Nanobody variants against a lipoyl-binding domain

The starting design was a 116-residue nanobody, modelled across strands and loops of the lipoyl-binding domain from the dihydrolipoyllysine-residue acetyltransferase of the Cupriavidus necator pyruvate dehydrogenase complex. All structures and binding effects here were computed, not measured.

Target: TIEVKVPDIGDYDAVPVIEVHVKAGDTINAEDAVVTLESDKATMDVPSPQGGVVKEVKVKVGDNVAEGTLLLILE

Starting design: QLQLVESGGGLVQAGGSLRLSCTASGSTYFMGWFRQGPGKEREFVALIIVGRGRTYYVDSVKGRFTISRDNAKNTLYLQMNSLKSEDTAVYYCAALEPYRRGDYYWGKGTRVTVSS

Computed backbone of the complex, before any changes:
């Protein structure tokens, strides 16, 4: 399994998830956006580091997430 | 410290409407509503990005609830229509400040009870 986590988000400790683009069972490609995060300066898509089948999504819209927070697991 | 004060909760019959309000004591860039039903975890309901005005809703409330904000009053609203018994919960206002780190600020909550 592969863990997909929130990347470096700069000077912010945490930012809210405003959109989740995937669900368990989805097949995704490397660089596909998996979630969208919102800071007061920018909207940021988080890309998947590799392709695979989504085993589990660990976040939902409204969650406040930090660098290293687990977003999803690929099979 | 950012303070959030909710109001507008109450008892309403199914199919009815309520409007919740939340006044913030300072600047925010993200405001939203969460709710916690009896014996359940707190769940996301709706949010608004201050400044951009973009809104997002949990699927179960789309078409029934409308989030909005009065910038002059620094007040967030949740218009709840076509209420159902499963909407019964304590509704919490939540917010993030601009340029700052950390967790949501939370209000103390306002209770909404939907009777059949």
């Amino acid at each position: 399994t592969i863990e997909v986590k929130v990347p470096d988000i700069g000077d912010y400790d945490a930012v809210p998830v405003i959109e989740v683009h995937v669900k368990a069972g989805d097949t995704i490609n490397a660089e596909d956006a998996v979630v969208t995060l919102e800071s007061d300066k920018a909207t940021m898509d988080v890309p998947s580091p590799q392709g695979g089948v989504v085993k589990e999504v660990k976040v939902k819209v409204g969650d406040n997430v930090a660098e290293g927070t687990l977003l999803l697991i690929l099979e | 410290q950012l303070q959030l004060v909710e109001s507008g909760g109450g008892l309403v019959q199914a199919g009815g409407s309520l409007r919740l309000s939340c006044t913030a004591s300072g600047s925010t860039y993200f405001m939203g509503w969460f709710r916690q039903g009896p014996g359940k975890e707190r769940e996301f309901v709706a949010l608004i990005i201050v400044g951009r005005g973009r809104t997002y809703y949990v699927d179960s409330v789309k078409g029934r609830f409308t989030i909005s904000r009065d910038n002059a009053k620094n007040t967030l609203y949740l218009q709840m229509n076509s209420l159902k018994s499963e909407d019964t919960a304590v509704y919490y206002c939540a917010a993030l400040e601009p340029y700052r780190r950390g967790d949501y600020y939370w209000g103390k909550g306002t209770r909404v009870t939907v009777s059949s």

Numbering is sequential along each chain, and residues are the binder's unless labelled as the target's. F30 and L96 rested on target P16, L47 and Y56 on target I18, and I49 and R52 met target E38. Y29 lay against target S39 and D40, and Y104 against target G62 and N64.

Trial 1 was I49->A + L96->I + Y99->G. I49 had touched target E38, L96 target P16, and Y99 nothing consistently. The takeaway: predicted binding improved, making this the incumbent, or best design so far. A49 only grazed target E38, I96 kept target P16, and the G99 backbone hydrogen-bonded to target D40. Glycine's flexibility may have allowed that bond, though no change was isolated here.

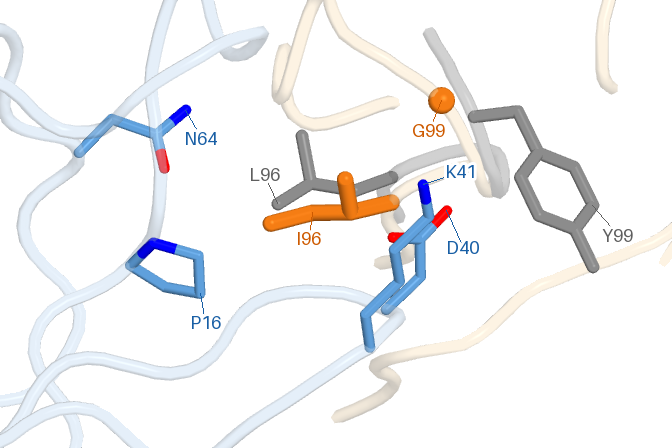
Y99->G + L96->I, with old side chains gray, new ones orange, and target P16, D40, K41 and N64 blue. These views use one predicted model apiece and draw its polar contacts as dashes; a bond that most other predictions lack is treated as absent in the text.

Trial 2 was F30->Y + Y104->F. F30 had contacted target P16, I18 and E38, while Y104 hydrogen-bonded to the target G62 backbone. The predicted interface was far worse than the incumbent's, with no reliable pose. Either crowding from the added hydroxyl or loss of the Y104 hydroxyl could have been responsible.

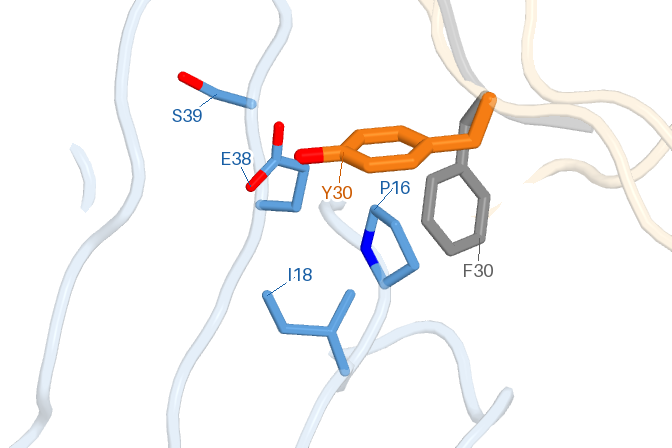
F30->Y overlaid on the earlier pose, with target P16, I18, E38 and S39.

Trial 3, P98->V, replaced a proline resting on target D40. Following the change, the modelled complex showed impaired binding. V98 found no steady partner, and Y29 lost target E38 and S39. Proline's ring probably held the loop in a useful shape.

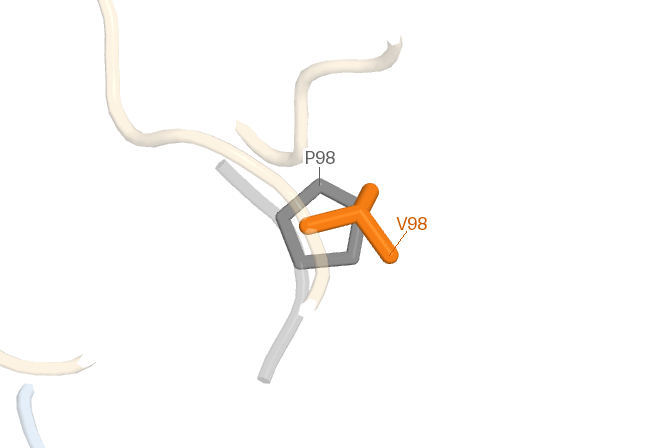
P98->V, with the old binder overlaid on the new pose.

Trial 4 was R101->G + D103->R. R101 had shared a backbone hydrogen bond with target A14, and D103 had grazed target N64. The variant's predicted binding underperformed the incumbent's. No dependable pose emerged, so the cause remained unclear.

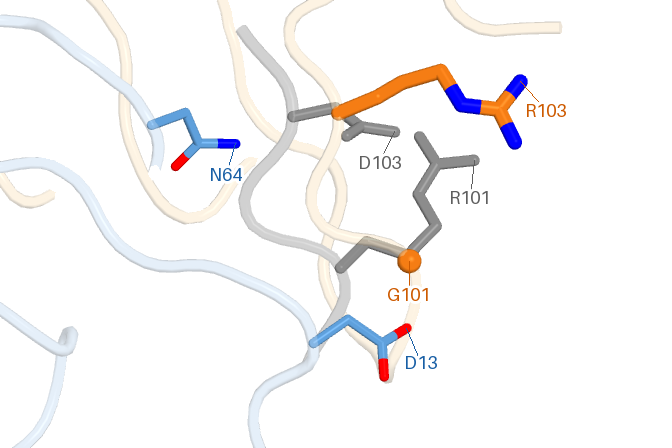
R101->G + D103->R near target D13 and N64.

Trial 5, R101->P, changed only the backbone partner of target A14. The upshot was that predicted binding deteriorated. P101 merely brushed target D13, and G99 lost its bond to target D40. Proline restricts the backbone and lacks an amide hydrogen, so it plausibly disturbed the pairing between the loops.

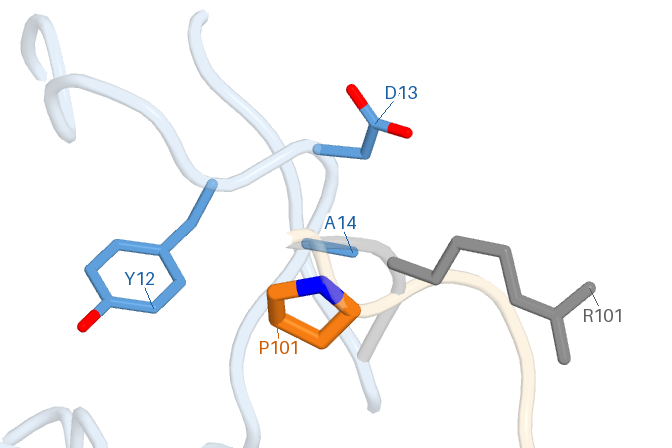
R101->P near target Y12, D13 and A14.

Trial 6, R101->F, again replaced the residue paired with target A14. The computed interface was worse than the incumbent's. The F101 backbone bonded to target D13 instead, and Y29 lost target E38 and S39. Although the original bond was between backbones, the side chain apparently influenced how the loop sat.

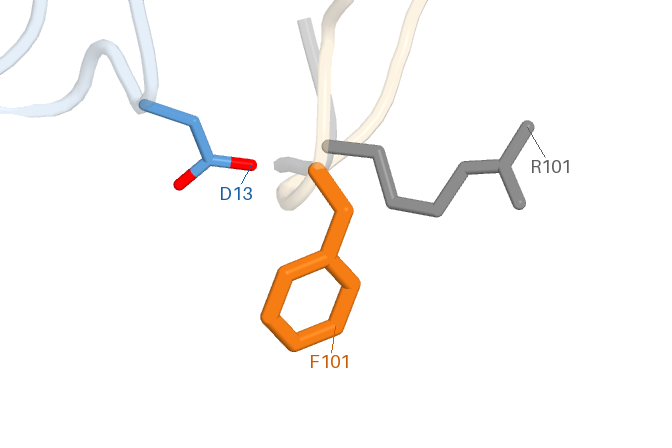
R101->F near target D13, with the old binder overlaid on the new pose.

Trial 7, L47->N, replaced a leucine that by then only skimmed target V61 and G62. The complex showed essentially unchanged predicted binding, and the incumbent stayed. N47 lightly touched target V17, I18 and V61, suggesting that this loosely packed spot could tolerate a polar group.

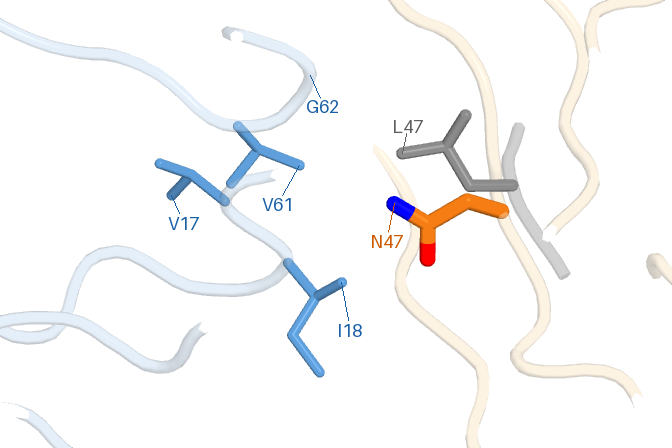
L47->N near target V17, I18, V61 and G62.

Trial 8 was P98->N + R100->S. P98 had touched target D40, while R100 lay against target D11 and held target D13 by a salt bridge and a backbone hydrogen bond. Predicted binding fell short of the incumbent's. N98 made no steady contact and S100 only grazed target D13. Losing both loop rigidity and a positive charge beside two aspartates probably hurt.

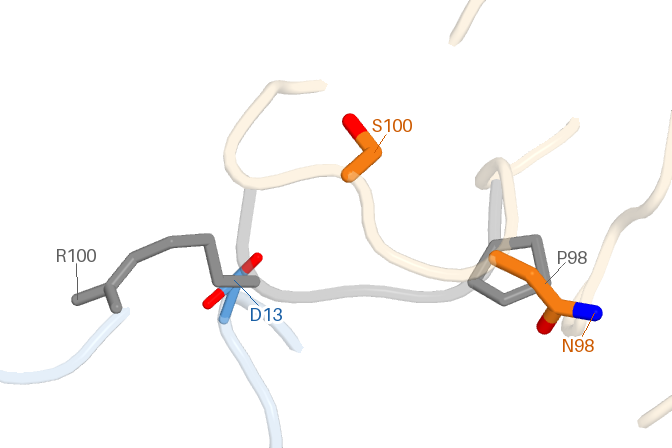
P98->N + R100->S near target D13, with the old binder overlaid on the new pose.

Trial 9 was F30->N + G99->S. F30 had covered target P16, I18 and E38, and G99 had bonded to target D40. The takeaway: predicted binding deteriorated sharply. No reliable pose remained. Asparagine may have covered the nonpolar patch poorly, or serine may have resisted a backbone shape open to glycine.

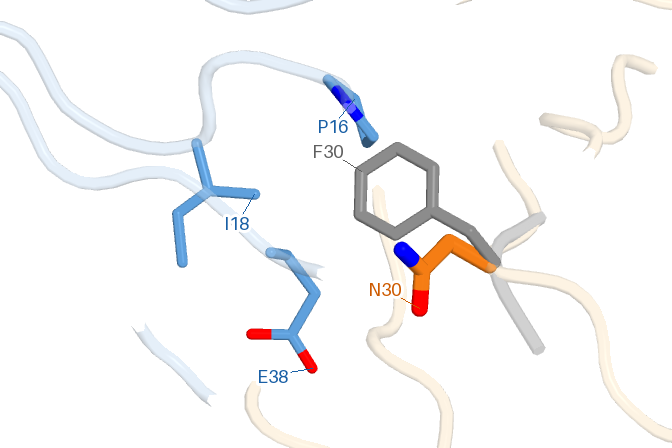
F30->N overlaid on the earlier pose, with target P16, I18 and E38.

Trial 10, Y104->E, replaced the tyrosine that lay on target G62 and N64 and hydrogen-bonded to the former. The predicted interface was far worse than the incumbent's, and the binder could not be placed with confidence. Glutamate offers neither a flat ring nor a hydroxyl donor, and its charge probably suited this acidic target poorly.

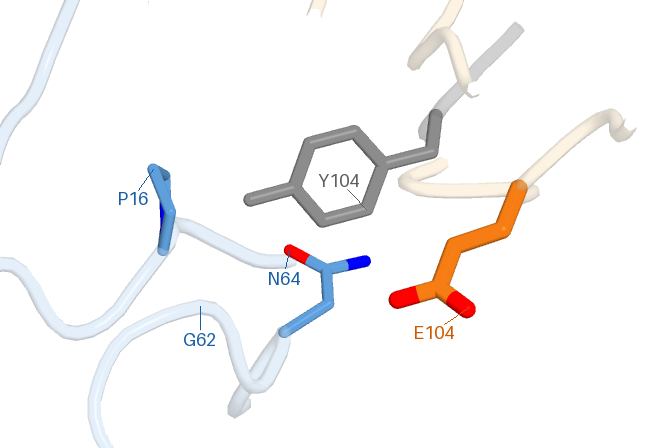
Y104->E near target P16, G62 and N64.

Trial 11, I96->L, restored the starting residue where isoleucine touched target P16. Following this change, the modelled complex bound less well. L96 leaned on target N64 instead, and Y29 lost target E38 and S39. The residues are isomers, so isoleucine's branching near the backbone likely gave the better fit.

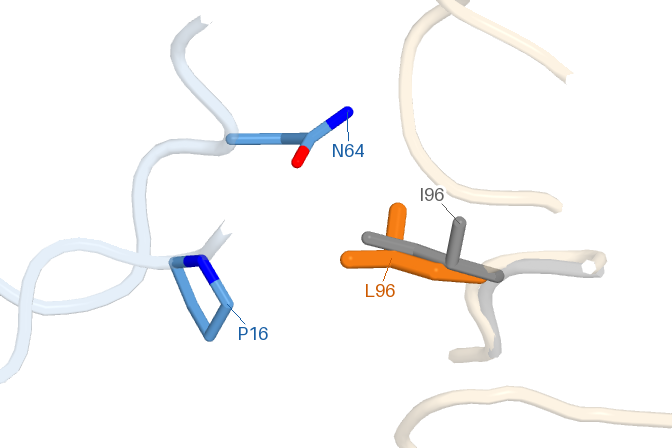
I96->L near target P16 and N64, with the old binder overlaid on the new pose.

Trial 12 was R52->D + P98->L. R52 had formed a salt bridge with target E38, bonded to the target S39 backbone and touched target A42; P98 had rested on target D40. The variant underperformed the incumbent in predicted binding. With no trustworthy pose, blame could not be divided, though replacing P98 alone had already hurt.

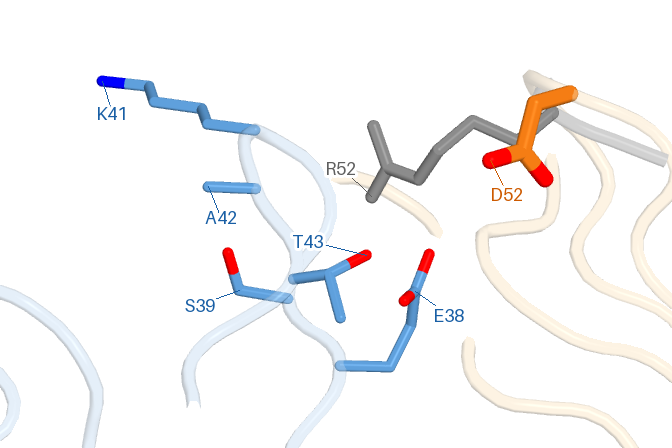
R52->D overlaid on the earlier pose, with target E38, S39, K41, A42 and T43.

Trial 13, Y56->A, removed a ring lying on target I18. The upshot was that predicted binding improved, and this became the incumbent. A56 scarcely reached target I18, but L47 and R54 now settled against it. Removing bulk probably let those neighbours approach.

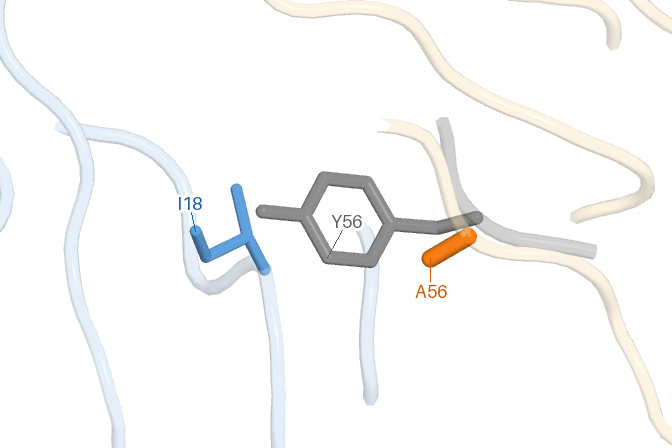
Y56->A near target I18.

Trial 14 was R100->Y + R101->P + Y104->E. R100 had engaged target D11 and D13, R101 had brushed target D13 and A14, and Y104 had held target G62 and N64. The computed interface was far worse than the incumbent's, without a reliable pose. Two of these changes had already hurt alone, so the effect of R100->Y was unresolved.

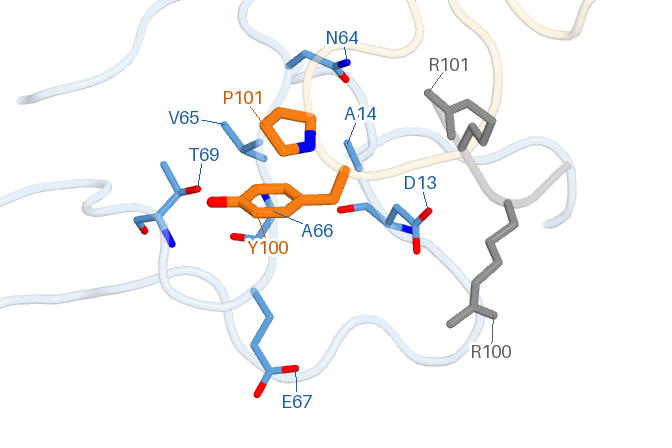
R100->Y + R101->P overlaid on the earlier pose, with target residues including D13, A14, N64 and E67.

Trial 15 was A49->I + R52->D. Both old residues had contacted target E38, R52 through a salt bridge, and R52 also reached target S39 and A42. The modelled complex showed greatly improved binding and became the incumbent. I49 pressed on target E38 and D52 had no steady contact, while R54 left target I18 to take over the salt bridge and hydrogen-bond to target T43. Fuller packing and this exchange of arginines may both have helped.

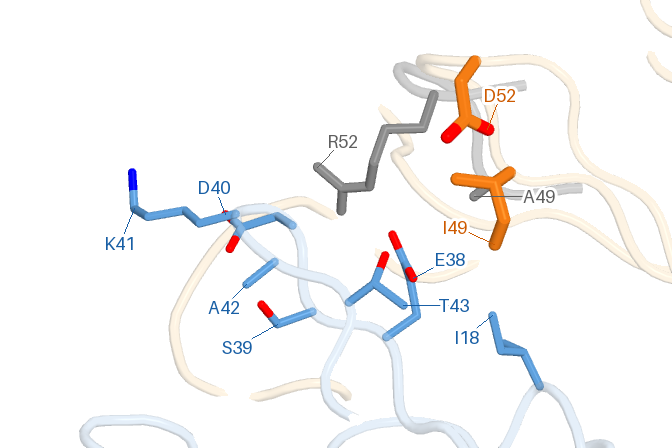
A49->I + R52->D near target residues including I18, E38, S39 and T43.

Trial 16 was R101->N + Y104->L. The old residues had bonded to the backbone at target A14 and G62, respectively. Predicted binding fell far below the incumbent's. Both bonds vanished, leaving N101 grazing target D13 and L104 grazing target G62 and N64. Leucine's nonpolar bulk seemed a poor substitute for tyrosine, though N101 may have shared the blame.

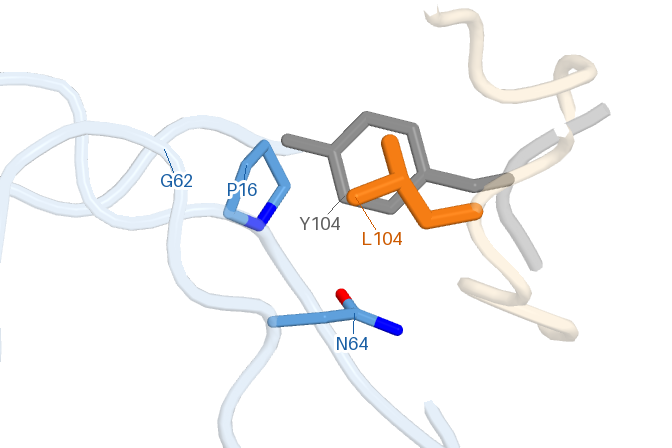
Y104->L near target P16, G62 and N64.

Trial 17, L47->S + I49->Q, replaced residues resting on target I18 and E38, respectively. The takeaway: predicted binding deteriorated. S47 lost contact, and Q49 hydrogen-bonded to target E38 while the R54 salt bridge disappeared. The new bond apparently did not repay those losses.

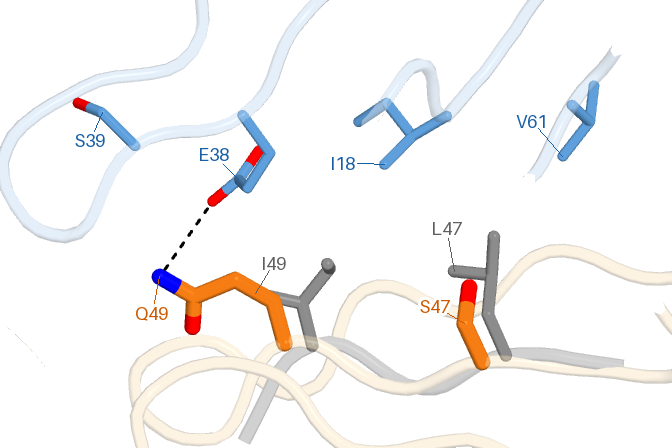
L47->S + I49->Q near target I18, E38, S39 and V61.

Trial 18, I49->N, changed only the isoleucine against target E38. The predicted interface was far worse than the incumbent's. N49 hydrogen-bonded to that glutamate, but R54 lost its bond to target T43. Burying a polar amide may have cost more than it returned, though the contacts hardly explained so large a drop.

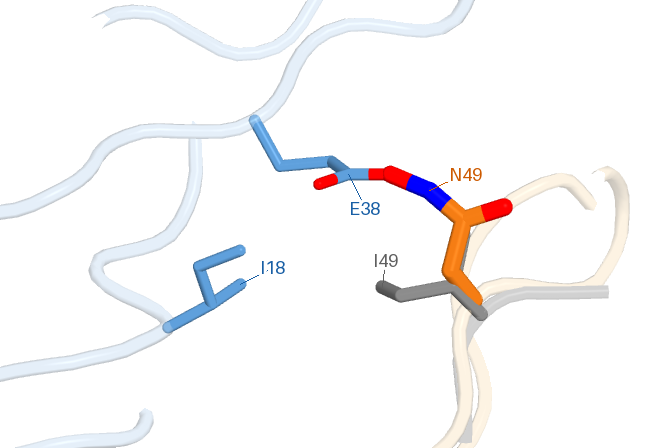
I49->N near target I18 and E38.

Trial 19 was Y29->S + I49->V + R101->N. Y29 had spanned target E38, S39 and D40, I49 had touched target E38, and R101 had bonded to target A14. The modelled complex showed severely impaired binding. V49 and N101 kept those partners, but S29 only brushed target D40, which P98 and G99 both lost. Removing the ring plausibly loosened that region, though its effect was not isolated.

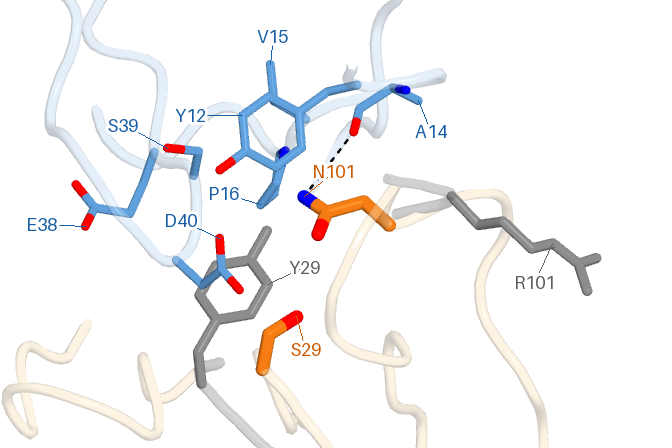
Y29->S + R101->N near target residues including Y12, A14, E38 and D40.

The best design overall came from trial 15, with predicted binding far better than the start's. It carried R52->D + Y56->A + L96->I + Y99->G, position 49 having returned to isoleucine.

Final design: QLQLVESGGGLVQAGGSLRLSCTASGSTYFMGWFRQGPGKEREFVALIIVGDGRTAYVDSVKGRFTISRDNAKNTLYLQMNSLKSEDTAVYYCAAIEPGRRGDYYWGKGTRVTVSS

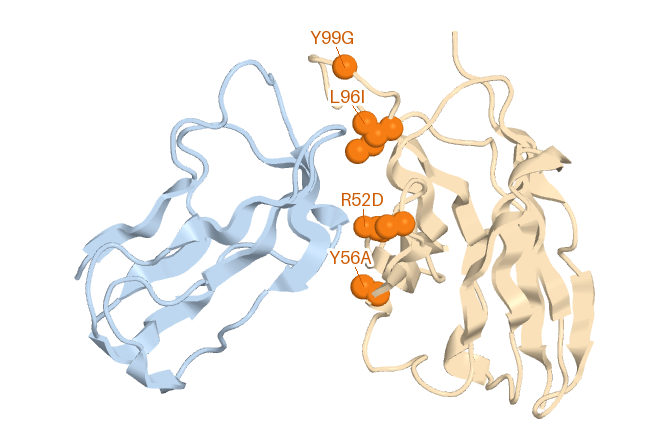
The final complex, with the target pale blue, the binder pale orange, and side chains that differ from the start as orange spheres.

Against this target, the predictions favored nonpolar cover for the strands: F30 and I96 on target P16, F30 and the more tolerant L47 on target I18, and I49 on target E38. They favored tyrosines that both packed and bonded to backbone, Y104 at target G62 and, less certainly, Y29 at target E38. Arginines met the acids, R54 at target E38 and R100 at target D13, while P98, G99 and R101 appeared to shape a loop that reached target D40 and A14. A small residue suited position 56.

The predictions argued against replacing P98, R101 or Y104, and against polar amides at position 49, where even a new hydrogen bond came with weaker modelled binding.